User: The target is the predicted transcriptional regulator YdeE from Bacteroidota, or possibly one domain of it.

Target sequence: METFTLLGPVIRTTNQNGQAAHDIPALWQRFFAENLAAAIPGRVDNAIYCLYTDYETDHTGPYTTLLGCRVEAGTQAPAGMETRTVPAGQYHEIVAKGNLDSGIIYDAWVTIWQSDLPRAFTADFEVYGERAADPADAEVSIFVAVR

Starting antibody Fv, numbered sequentially along each chain: VH: QVQLQESGPGLVKPSETLSLTCTVSGGSIRGLFYYWGWIRQPPGKGLEWIGSIYQGENTNYNPSLKSRVTISVDTSKNQFSLKMNSMTAADTAVYYCAREQIDLRLLKHGRVSMYIDYWGQGTLVTVSS VL: QSALTQPPSVSGAPGQRVAISCTGSSANIGGGIVVHWYQQLPRTAPKLLIYGNSNRPSGVPDRFSGSQSGTSASLVITGLQPEDEADYFCQSIENNNLRLVFGTGTKVTVL

Predicted complex (target, then binder):
């Protein structure tokens, strides 16, 4: 997978003590309520990306979440937003299929956490594209960086 | 087949607080692209949005009602609730709970859309002495 | 007090075409803000009829159609049936927030 740039609001969170279970939904709520997708310049596709990166250690430590869009390299982030470069490398794709209301994304992450995947902990991301449009019968790709 | 069912008292005295609960079945209240809302309809009149909640804490209220309204979520019971203080006769209405869908097709194009895909059956609340 | 304006009533004979307007402003229709429609049969809860200006959920007959132009939207019923006698409400959101805005409602009477 080649390098690409994501742009959007960011938070710093952790999976410990349920912190991410509050922080990540709050980021999505801001994204909806402020129509932040429309504020992202230089978009190169019509997907929403949820990026997990800047890991201090692994999934048990602090990390950054960016919720945003893929943009042209060199795009300047508006106030309140940041860019991250998703590095080139090998990624394992997991396709979560089904009813988004049934927790298919979380279940996919539980599977990843329990797996033997040789995770790099560089950048991992969820792609909400055309096939995620019907939440009752959605497909969301999850890309996990591997060594 | 998500189903929503309102429960609570049908009669409230003036100045008292209305408390309603909506029980959600056939789906999770934790859905990423869903808000959970309350709408009311005075007899023979139109629909008025009261407010909505996202995943337990993030609320958005009708400004004309905001000072009197609290919406909350109990995720362990898959329920959300409405409290409305200082009830008057003008608050007599059928109260509906609703699931509000973010339209992901439009969101990915930088457009904002939210609609109600499931309504509760409604419960009549009468404010009378 | 932001509400979308609809005619209070329209009527038609079985088989006829009726149209219901929904008029707003740049703050709540157009410019990326779309309109949804609900049907409320007598003594029942409203039900989603049209979403995203023109999409029909499964089970909604194709005689119901929706459109949006400028700051207005329209619901059209062709081949009017007795069971279409109901109240119809349009709905959008206010710009830059997720506050739902309903239309004033239209009673459709089948003669």
């Amino acid at each position: 997978m080649e390098t690409f740039t994501l742009l959007g609001p960011v938070i710093r969170t952790t999976n410990q003590n349920g912190q991410a279970a509050h922080d990540i939904p709050a980021l999505w709520q801001r994204f909806f309520a402020e129509n932040l997708a429309a504020a992202i310049p230089g978009r190169v596709d019509n997907a929403i990306y949820c990026l997990y990166t800047d890991y201090e250690t692994d999934h048990t430590g602090p990390y950054t979440t960016l919720l945003g869009c893929r943009v042209e390299a060199g795009t300047q982030a508006p106030a309140g937003m940041e860019t991250r470069t998703v590095p080139a490398g090998q990624y394992h794709e997991i396709v979560a299929k089904g009813n988004l209301d049934s927790g298919i994304i979380y279940d996919a992450w539980v599977t990843i956490w329990q797996s033997d995947l040789p995770r790099a902990f560089t950048a991992d991301f969820e792609v909400y594209g055309e096939r995620a449009a019907d939440p009752a019968d959605a497909e969301v790709s999850i890309f996990v960086a591997v060594r | 087949q998500v189903q929503l069912q309102e429960s609570g008292p049908g009669l409230v005295k003036p100045s008292e607080t209305l408390s309603l609960t909506c029980t959600v079945s056939g789906g999770s209240i934790r859905g990423l692209f869903y808000y959970w809302g309350w709408i009311r309809q005075p007899p023979g009149k139109g629909l008025e949005w009261i407010g909505s909640i996202y995943q337990g804490e993030n609320t958005n209220y009708n400004p004309s009602l905001k000072s009197r309204v609290t919406i909350s979520v109990d995720t362990s019971k898959n329920q959300f609730s409405l409290k409305m203080n200082s009830m008057t006769a003008a608050d007599t209405a059928v109260y509906y709970c609703a699931r509000e869908q973010i339209d992901l097709r439009l969101l990915k194009h930088g457009r904002v859309s939210m609609y109600i895909d499931y309504w509760g059956q409604g419960t009549l609340v009468t404010v009378s002495s | 007090q932001s509400a979308l304006t609809q005619p209070p009533s329209v009527s038609g004979a079985p088989g006829q075409r009726v149209a219901i307007s929904c008029t707003g402003s740049s703050a709540n229709i157009g410019g990326g803000i779309v309109v949804h429609w609900y049907q409320q049969l007598p003594r029942t809860a409203p039900k989603l009829l049209i979403y995203g200006n023109s999409n029909r959920p499964s089970g909604v007959p194709d005689r119901f159609s929706g459109s949006q132009s400028g700051t207005s939207a329209s619901l059209v019923i062709t081949g009017l049936q007795p069971e279409d006698e109901a109240d119809y409400f349009c709905q959008s959101i206010e710009n830059n927030n997720l506050r739902l805005v309903f239309g004033t409602g239209t009673k459709v009477t089948v003669l």

Model: All structures and binding effects here are computed estimates that only experiments could confirm.

User: The first round pairs H:F33L with L:L98F, where H: and L: mark the antibody's heavy and light chains and unprefixed residues are the target's. H:Phe33 sits against Trp28, Phe32, Leu100 and Tyr128, and L:Leu98 against Phe32 and Ala33. What happens?

Model: Predicted binding is sharply reduced. The antibody shifts, H:Leu33 keeps only Phe32, and L:Phe98 moves to Asn35. Leucine probably cannot span that largely aromatic patch, though either substitution could be responsible.

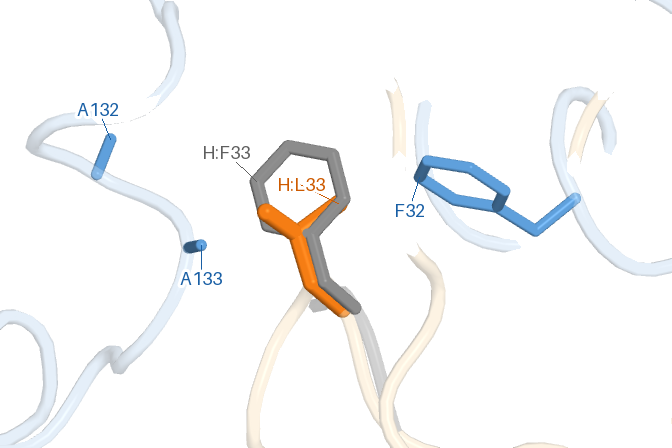
H:F33L near Phe32, Ala132 and Ala133, with the old side chain gray, the new one orange and target residues blue. Only one of the repeated predictions is pictured each time, with dashes for its possible hydrogen bonds; the text follows the consensus of the predictions, so the two can differ.

User: What about H:G31S with H:L32A in CDR-H1? The glycine has no stable contact, and the leucine rests on Trp28.

Model: The pair is predicted to destabilize the complex. H:Ser31 gains a hydrogen bond to Asp101, but H:Ala32 only grazes Phe32, and H:Tyr35 loses its hydrogen bond to Gln29. The new polar contact apparently cannot repay those losses.

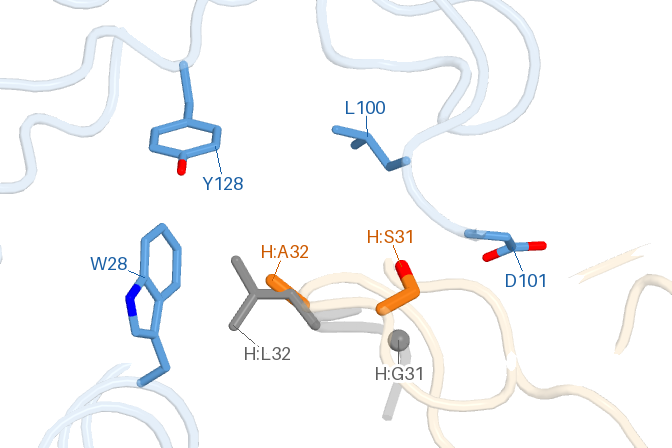
H:G31S and H:L32A with Trp28, Leu100, Asp101 and Tyr128.

User: And H:L32T with H:F33L, changing both neighbors that touch Trp28?

Model: Predicted binding is greatly reduced. No reliable binding geometry emerges, so new contacts cannot be read. Weakening adjacent hydrophobic contacts is a plausible cause. The starting design remains the current lead.

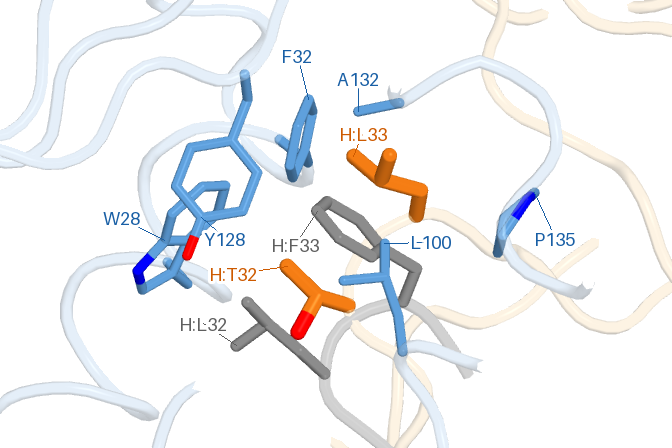
H:L32T and H:F33L with Trp28, Phe32, Leu100 and Tyr128.

User: Next is H:Y54D alone. This CDR-H2 tyrosine lies against Pro25 and Gln29.

Model: Predicted binding is improved, making this the current lead. H:Asp54 hardly reaches Gln29, but CDR-H3 gains backbone hydrogen bonds from H:Leu106 to Asn46 and from H:Gly110 to Ala38. The benefit may come from the antibody settling differently, since the aspartate itself contacts so little.

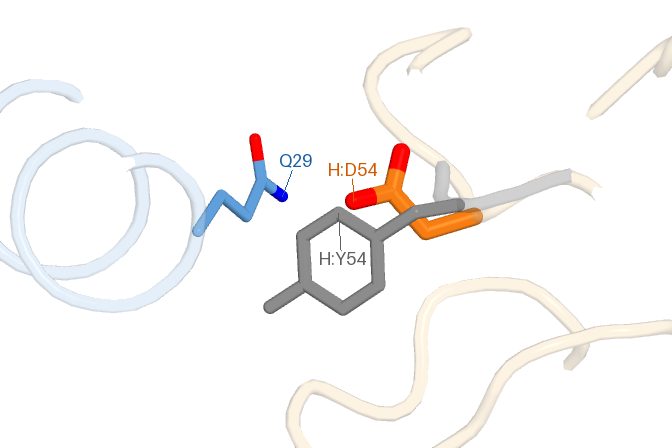
H:Y54D beside Gln29.

User: On that lead, how do H:Y34H and H:R105G fare? H:Tyr34 hydrogen-bonds to Asp101, while H:Arg105 touches Ala133 and forms a salt bridge with Glu130.

Model: They are predicted to destabilize the complex strongly. Histidine preserves the Asp101 bond, but glycine loses the salt bridge and the pose moves. Removing the long, charged side chain from CDR-H3 is the likelier cause, although it is not tested alone.

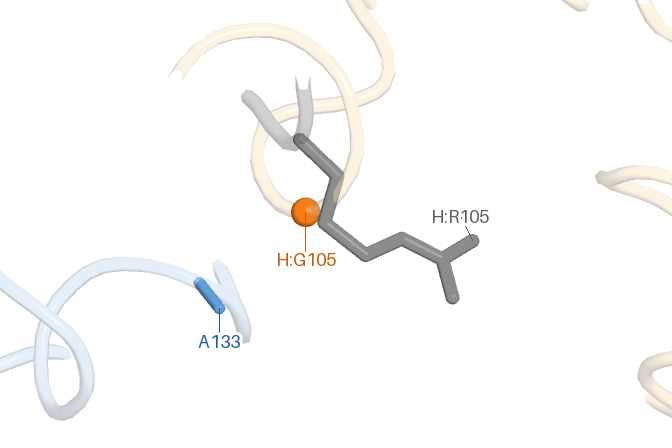
H:R105G beside Ala133.

User: Now H:G56I with H:K108L. H:Gly56 just brushes Gln29, and H:Lys108 makes a backbone hydrogen bond to Arg43.

Model: This combination is predicted to stabilize the complex and becomes the current lead. In a shifted pose, H:Ile56 lies along His22, Pro25 and Ala26, while H:Leu108 keeps the backbone bond and adds Ala47 and Gly129. Both probably bury previously unused surface, so neither gets sole credit.

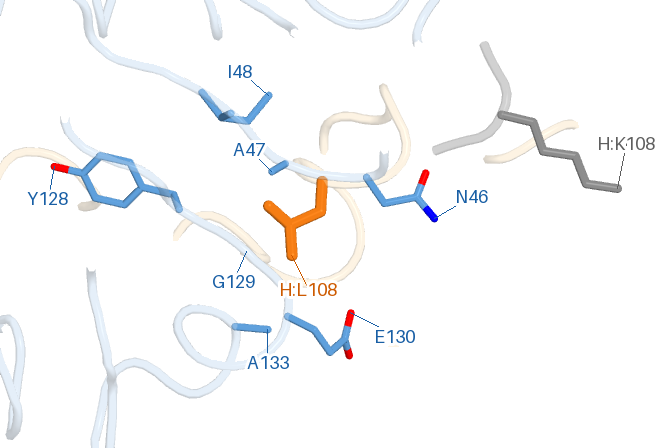
H:K108L among Asn46, Ala47, Ile48, Gly129 and Glu130.

User: What of H:R105K with L:L98M? In the current lead, H:Arg105 touches Ala133 and L:Leu98 touches Ala33.

Model: Predicted binding is essentially unchanged, so the lead stays. Each replacement keeps its partner, presumably because lysine remains long and positive and methionine remains flexible and nonpolar.

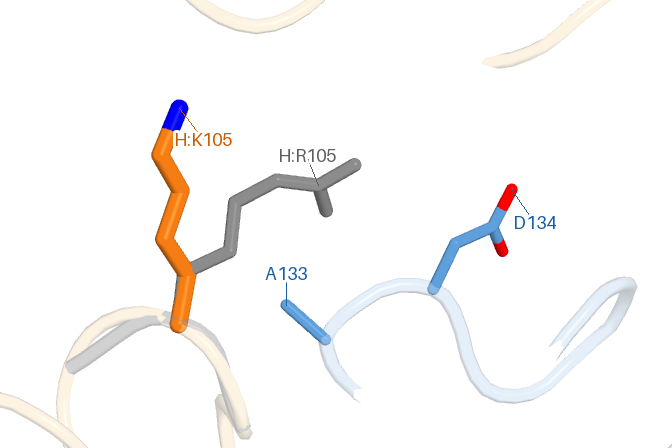
H:R105K near Ala133 and Asp134.

User: Then H:L107V and H:L108F in CDR-H3? H:Leu107 contacts Phe31 and Phe32; H:Leu108 contacts Ala47 and Gly129, with its backbone bonded to Arg43.

Model: Here predicted binding is reduced. H:Phe108 keeps the bond and spreads across Asn46, Ile48, Tyr128, Gly129, Glu130 and Ala133, while H:Val107 trades Phe31 for Ile48. Elsewhere, H:Phe33 loses Tyr128 and H:Ile56 loses Pro25, so the broader local contact may cost fit in other loops.

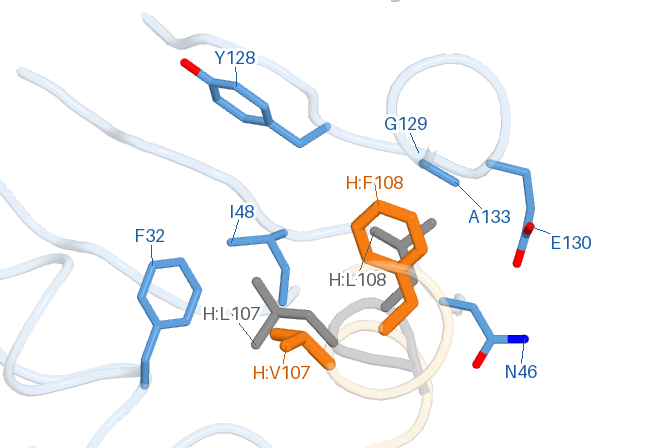
H:L107V and H:L108F with Phe32, Asn46, Ile48, Tyr128 and Glu130.

User: How about H:N58S with H:L108G? H:Asn58 hydrogen-bonds to Gln29, and H:Leu108 again starts against Arg43, Ala47 and Gly129.

Model: A large destabilization of the complex is predicted. Serine retains the Gln29 bond, whereas glycine loses the Arg43 bond and only skims its surroundings. The leucine side chain probably fills this site and steadies the backbone, though the serine may share the blame.

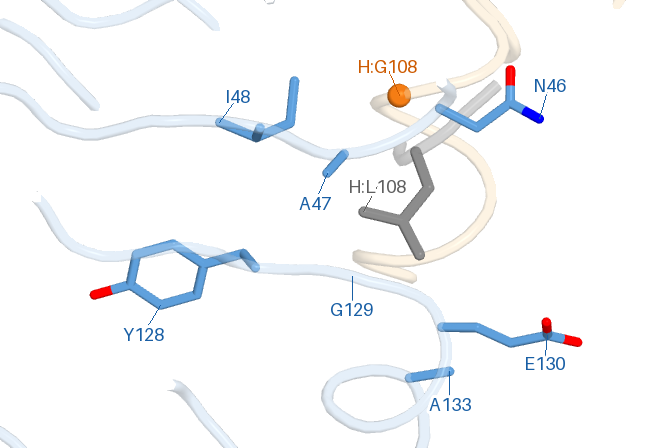
H:L108G near Asn46, Ala47, Ile48 and Gly129.

User: The next round combines H:L32K and H:Y35F. H:Leu32 now rests on Pro25 and Trp28, and H:Tyr35 hydrogen-bonds to Gln29.

Model: Predicted binding is severely reduced, and the antibody cannot be placed with confidence. Lysine brings charge to a nonpolar patch, and phenylalanine lacks the hydrogen-bonding hydroxyl. Either could explain it.

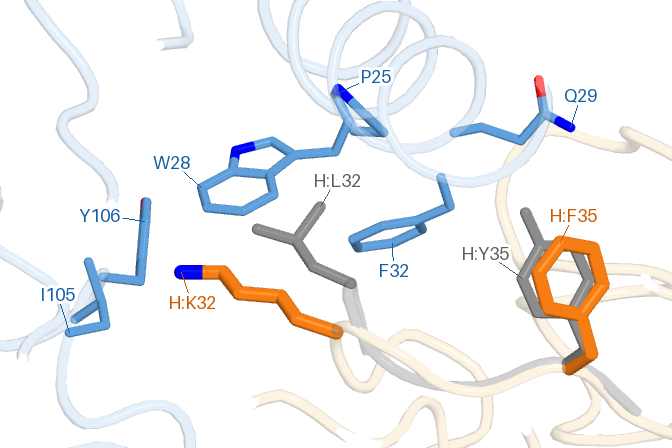
H:L32K and H:Y35F laid onto the earlier pose, near Pro25, Trp28, Gln29 and Phe32.

User: And H:Y34P with H:L104W? The tyrosine hydrogen-bonds to Asp101, and the leucine touches Ala133 and Pro135.

Model: These are predicted to destabilize the complex markedly. H:Pro34 still touches Asp101 but loses the bond, and may distort CDR-H1. H:Trp104 extends to Trp28, Leu100 and Tyr128, while H:Phe33 loses Tyr128, suggesting that the two rings compete for space.

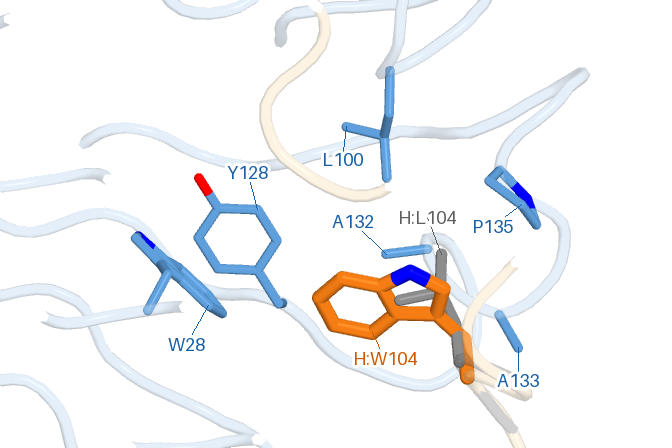
H:L104W with Trp28, Leu100, Tyr128, Ala133 and Pro135.

User: What about H:L32I with H:D54Y, which restores the original tyrosine? H:Leu32 contacts Pro25 and Trp28, and H:Asp54 scarcely meets Gln29.

Model: Predicted binding is improved, and both substitutions enter the current lead. H:Ile32 keeps Trp28, while H:Tyr54 covers Pro25, Gln29 and now Phe32. H:Leu108 also gains Ile48, and L:Leu98 regains Phe32. Since removing this tyrosine helped earlier, its value may depend on the surrounding residues and pose, though the isoleucine could also account for the gain.

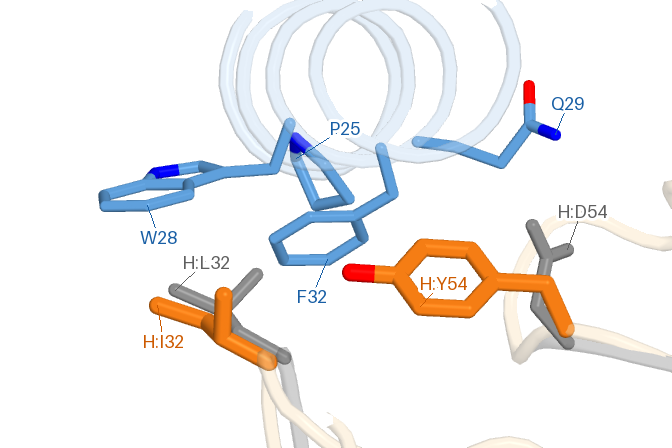
H:L32I and H:D54Y with Pro25, Trp28, Gln29 and Phe32.

User: Next come H:I102T and L:L98T. Both old residues contact Phe32, and L:Leu98 also reaches Ala33.

Model: Predicted binding is heavily reduced. H:Thr102 still meets Phe32, but L:Thr98 has no lasting contact, and H:Tyr54 slips off Phe32. Small polar side chains probably cover this exposed ring poorly.

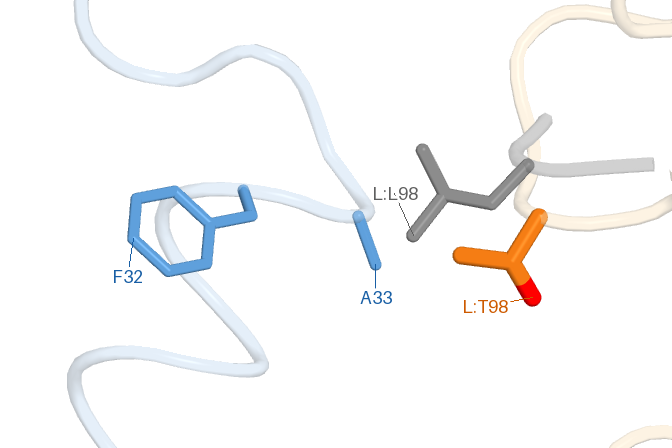
L:L98T near Phe32 and Ala33.

User: And L:L98M alone, replacing that same leucine on Phe32 and Ala33?

Model: It leaves predicted binding about unchanged. Methionine keeps both contacts, consistent with a site that accepts a flexible, nonpolar side chain of similar size. The lead keeps its leucine.

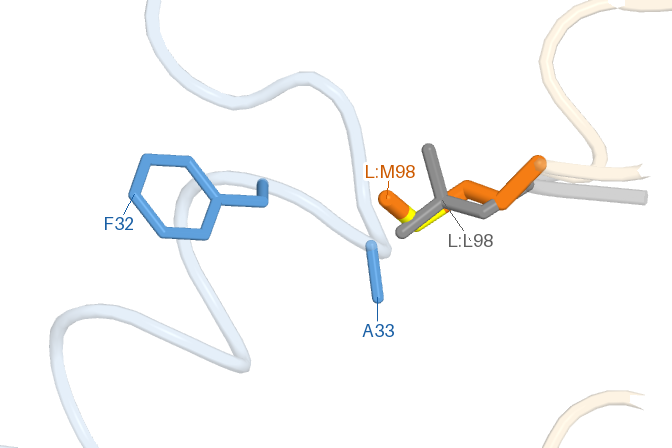
L:L98M against Phe32 and Ala33.

User: Which design comes out best, and what does this target want?

Model: The best is the round twelve design, which differs from the start by H:L32I, H:G56I and H:K108L. Its predicted binding is greatly improved over the start, and its interface is modelled with confidence.

Final sequence: VH: QVQLQESGPGLVKPSETLSLTCTVSGGSIRGIFYYWGWIRQPPGKGLEWIGSIYQIENTNYNPSLKSRVTISVDTSKNQFSLKMNSMTAADTAVYYCAREQIDLRLLLHGRVSMYIDYWGQGTLVTVSS VL: QSALTQPPSVSGAPGQRVAISCTGSSANIGGGIVVHWYQQLPRTAPKLLIYGNSNRPSGVPDRFSGSQSGTSASLVITGLQPEDEADYFCQSIENNNLRLVFGTGTKVTVL

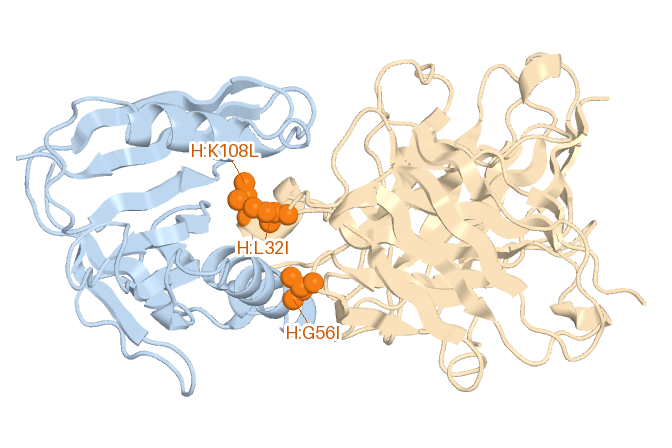
The final complex, with the target pale blue, the antibody pale orange and side chains that differ from the start as orange spheres.

The predictions favor hydrophobic coverage of the helical face around Trp28 and Phe32. That means leucine or isoleucine at H:32, phenylalanine at H:33, nonpolar H:Ile102 and H:Leu107, and leucine or methionine at L:98. H:Ile56 extends the coverage toward His22 and Ala26, and H:Leu108 fits by Ala47, Ile48 and Gly129 while its backbone bonds to Arg43. The preference at H:54 appears to depend on context, with tyrosine in the best design.

Around this core, the favored design keeps hydrogen bonds from H:Tyr35 and H:Asn58 to Gln29, H:Tyr34 and a salt bridge from H:Arg99 at Asp101, and a long side chain at H:105, where lysine is also tolerated.

The predictions disfavor small or polar replacements at the hydrophobic positions, glycine at H:105 or H:108, proline at H:34, and bulky aromatics at H:104, H:108 or L:98, even when they touch more of the target. Most of these preferences come from paired substitutions, so each position's share remains an inference.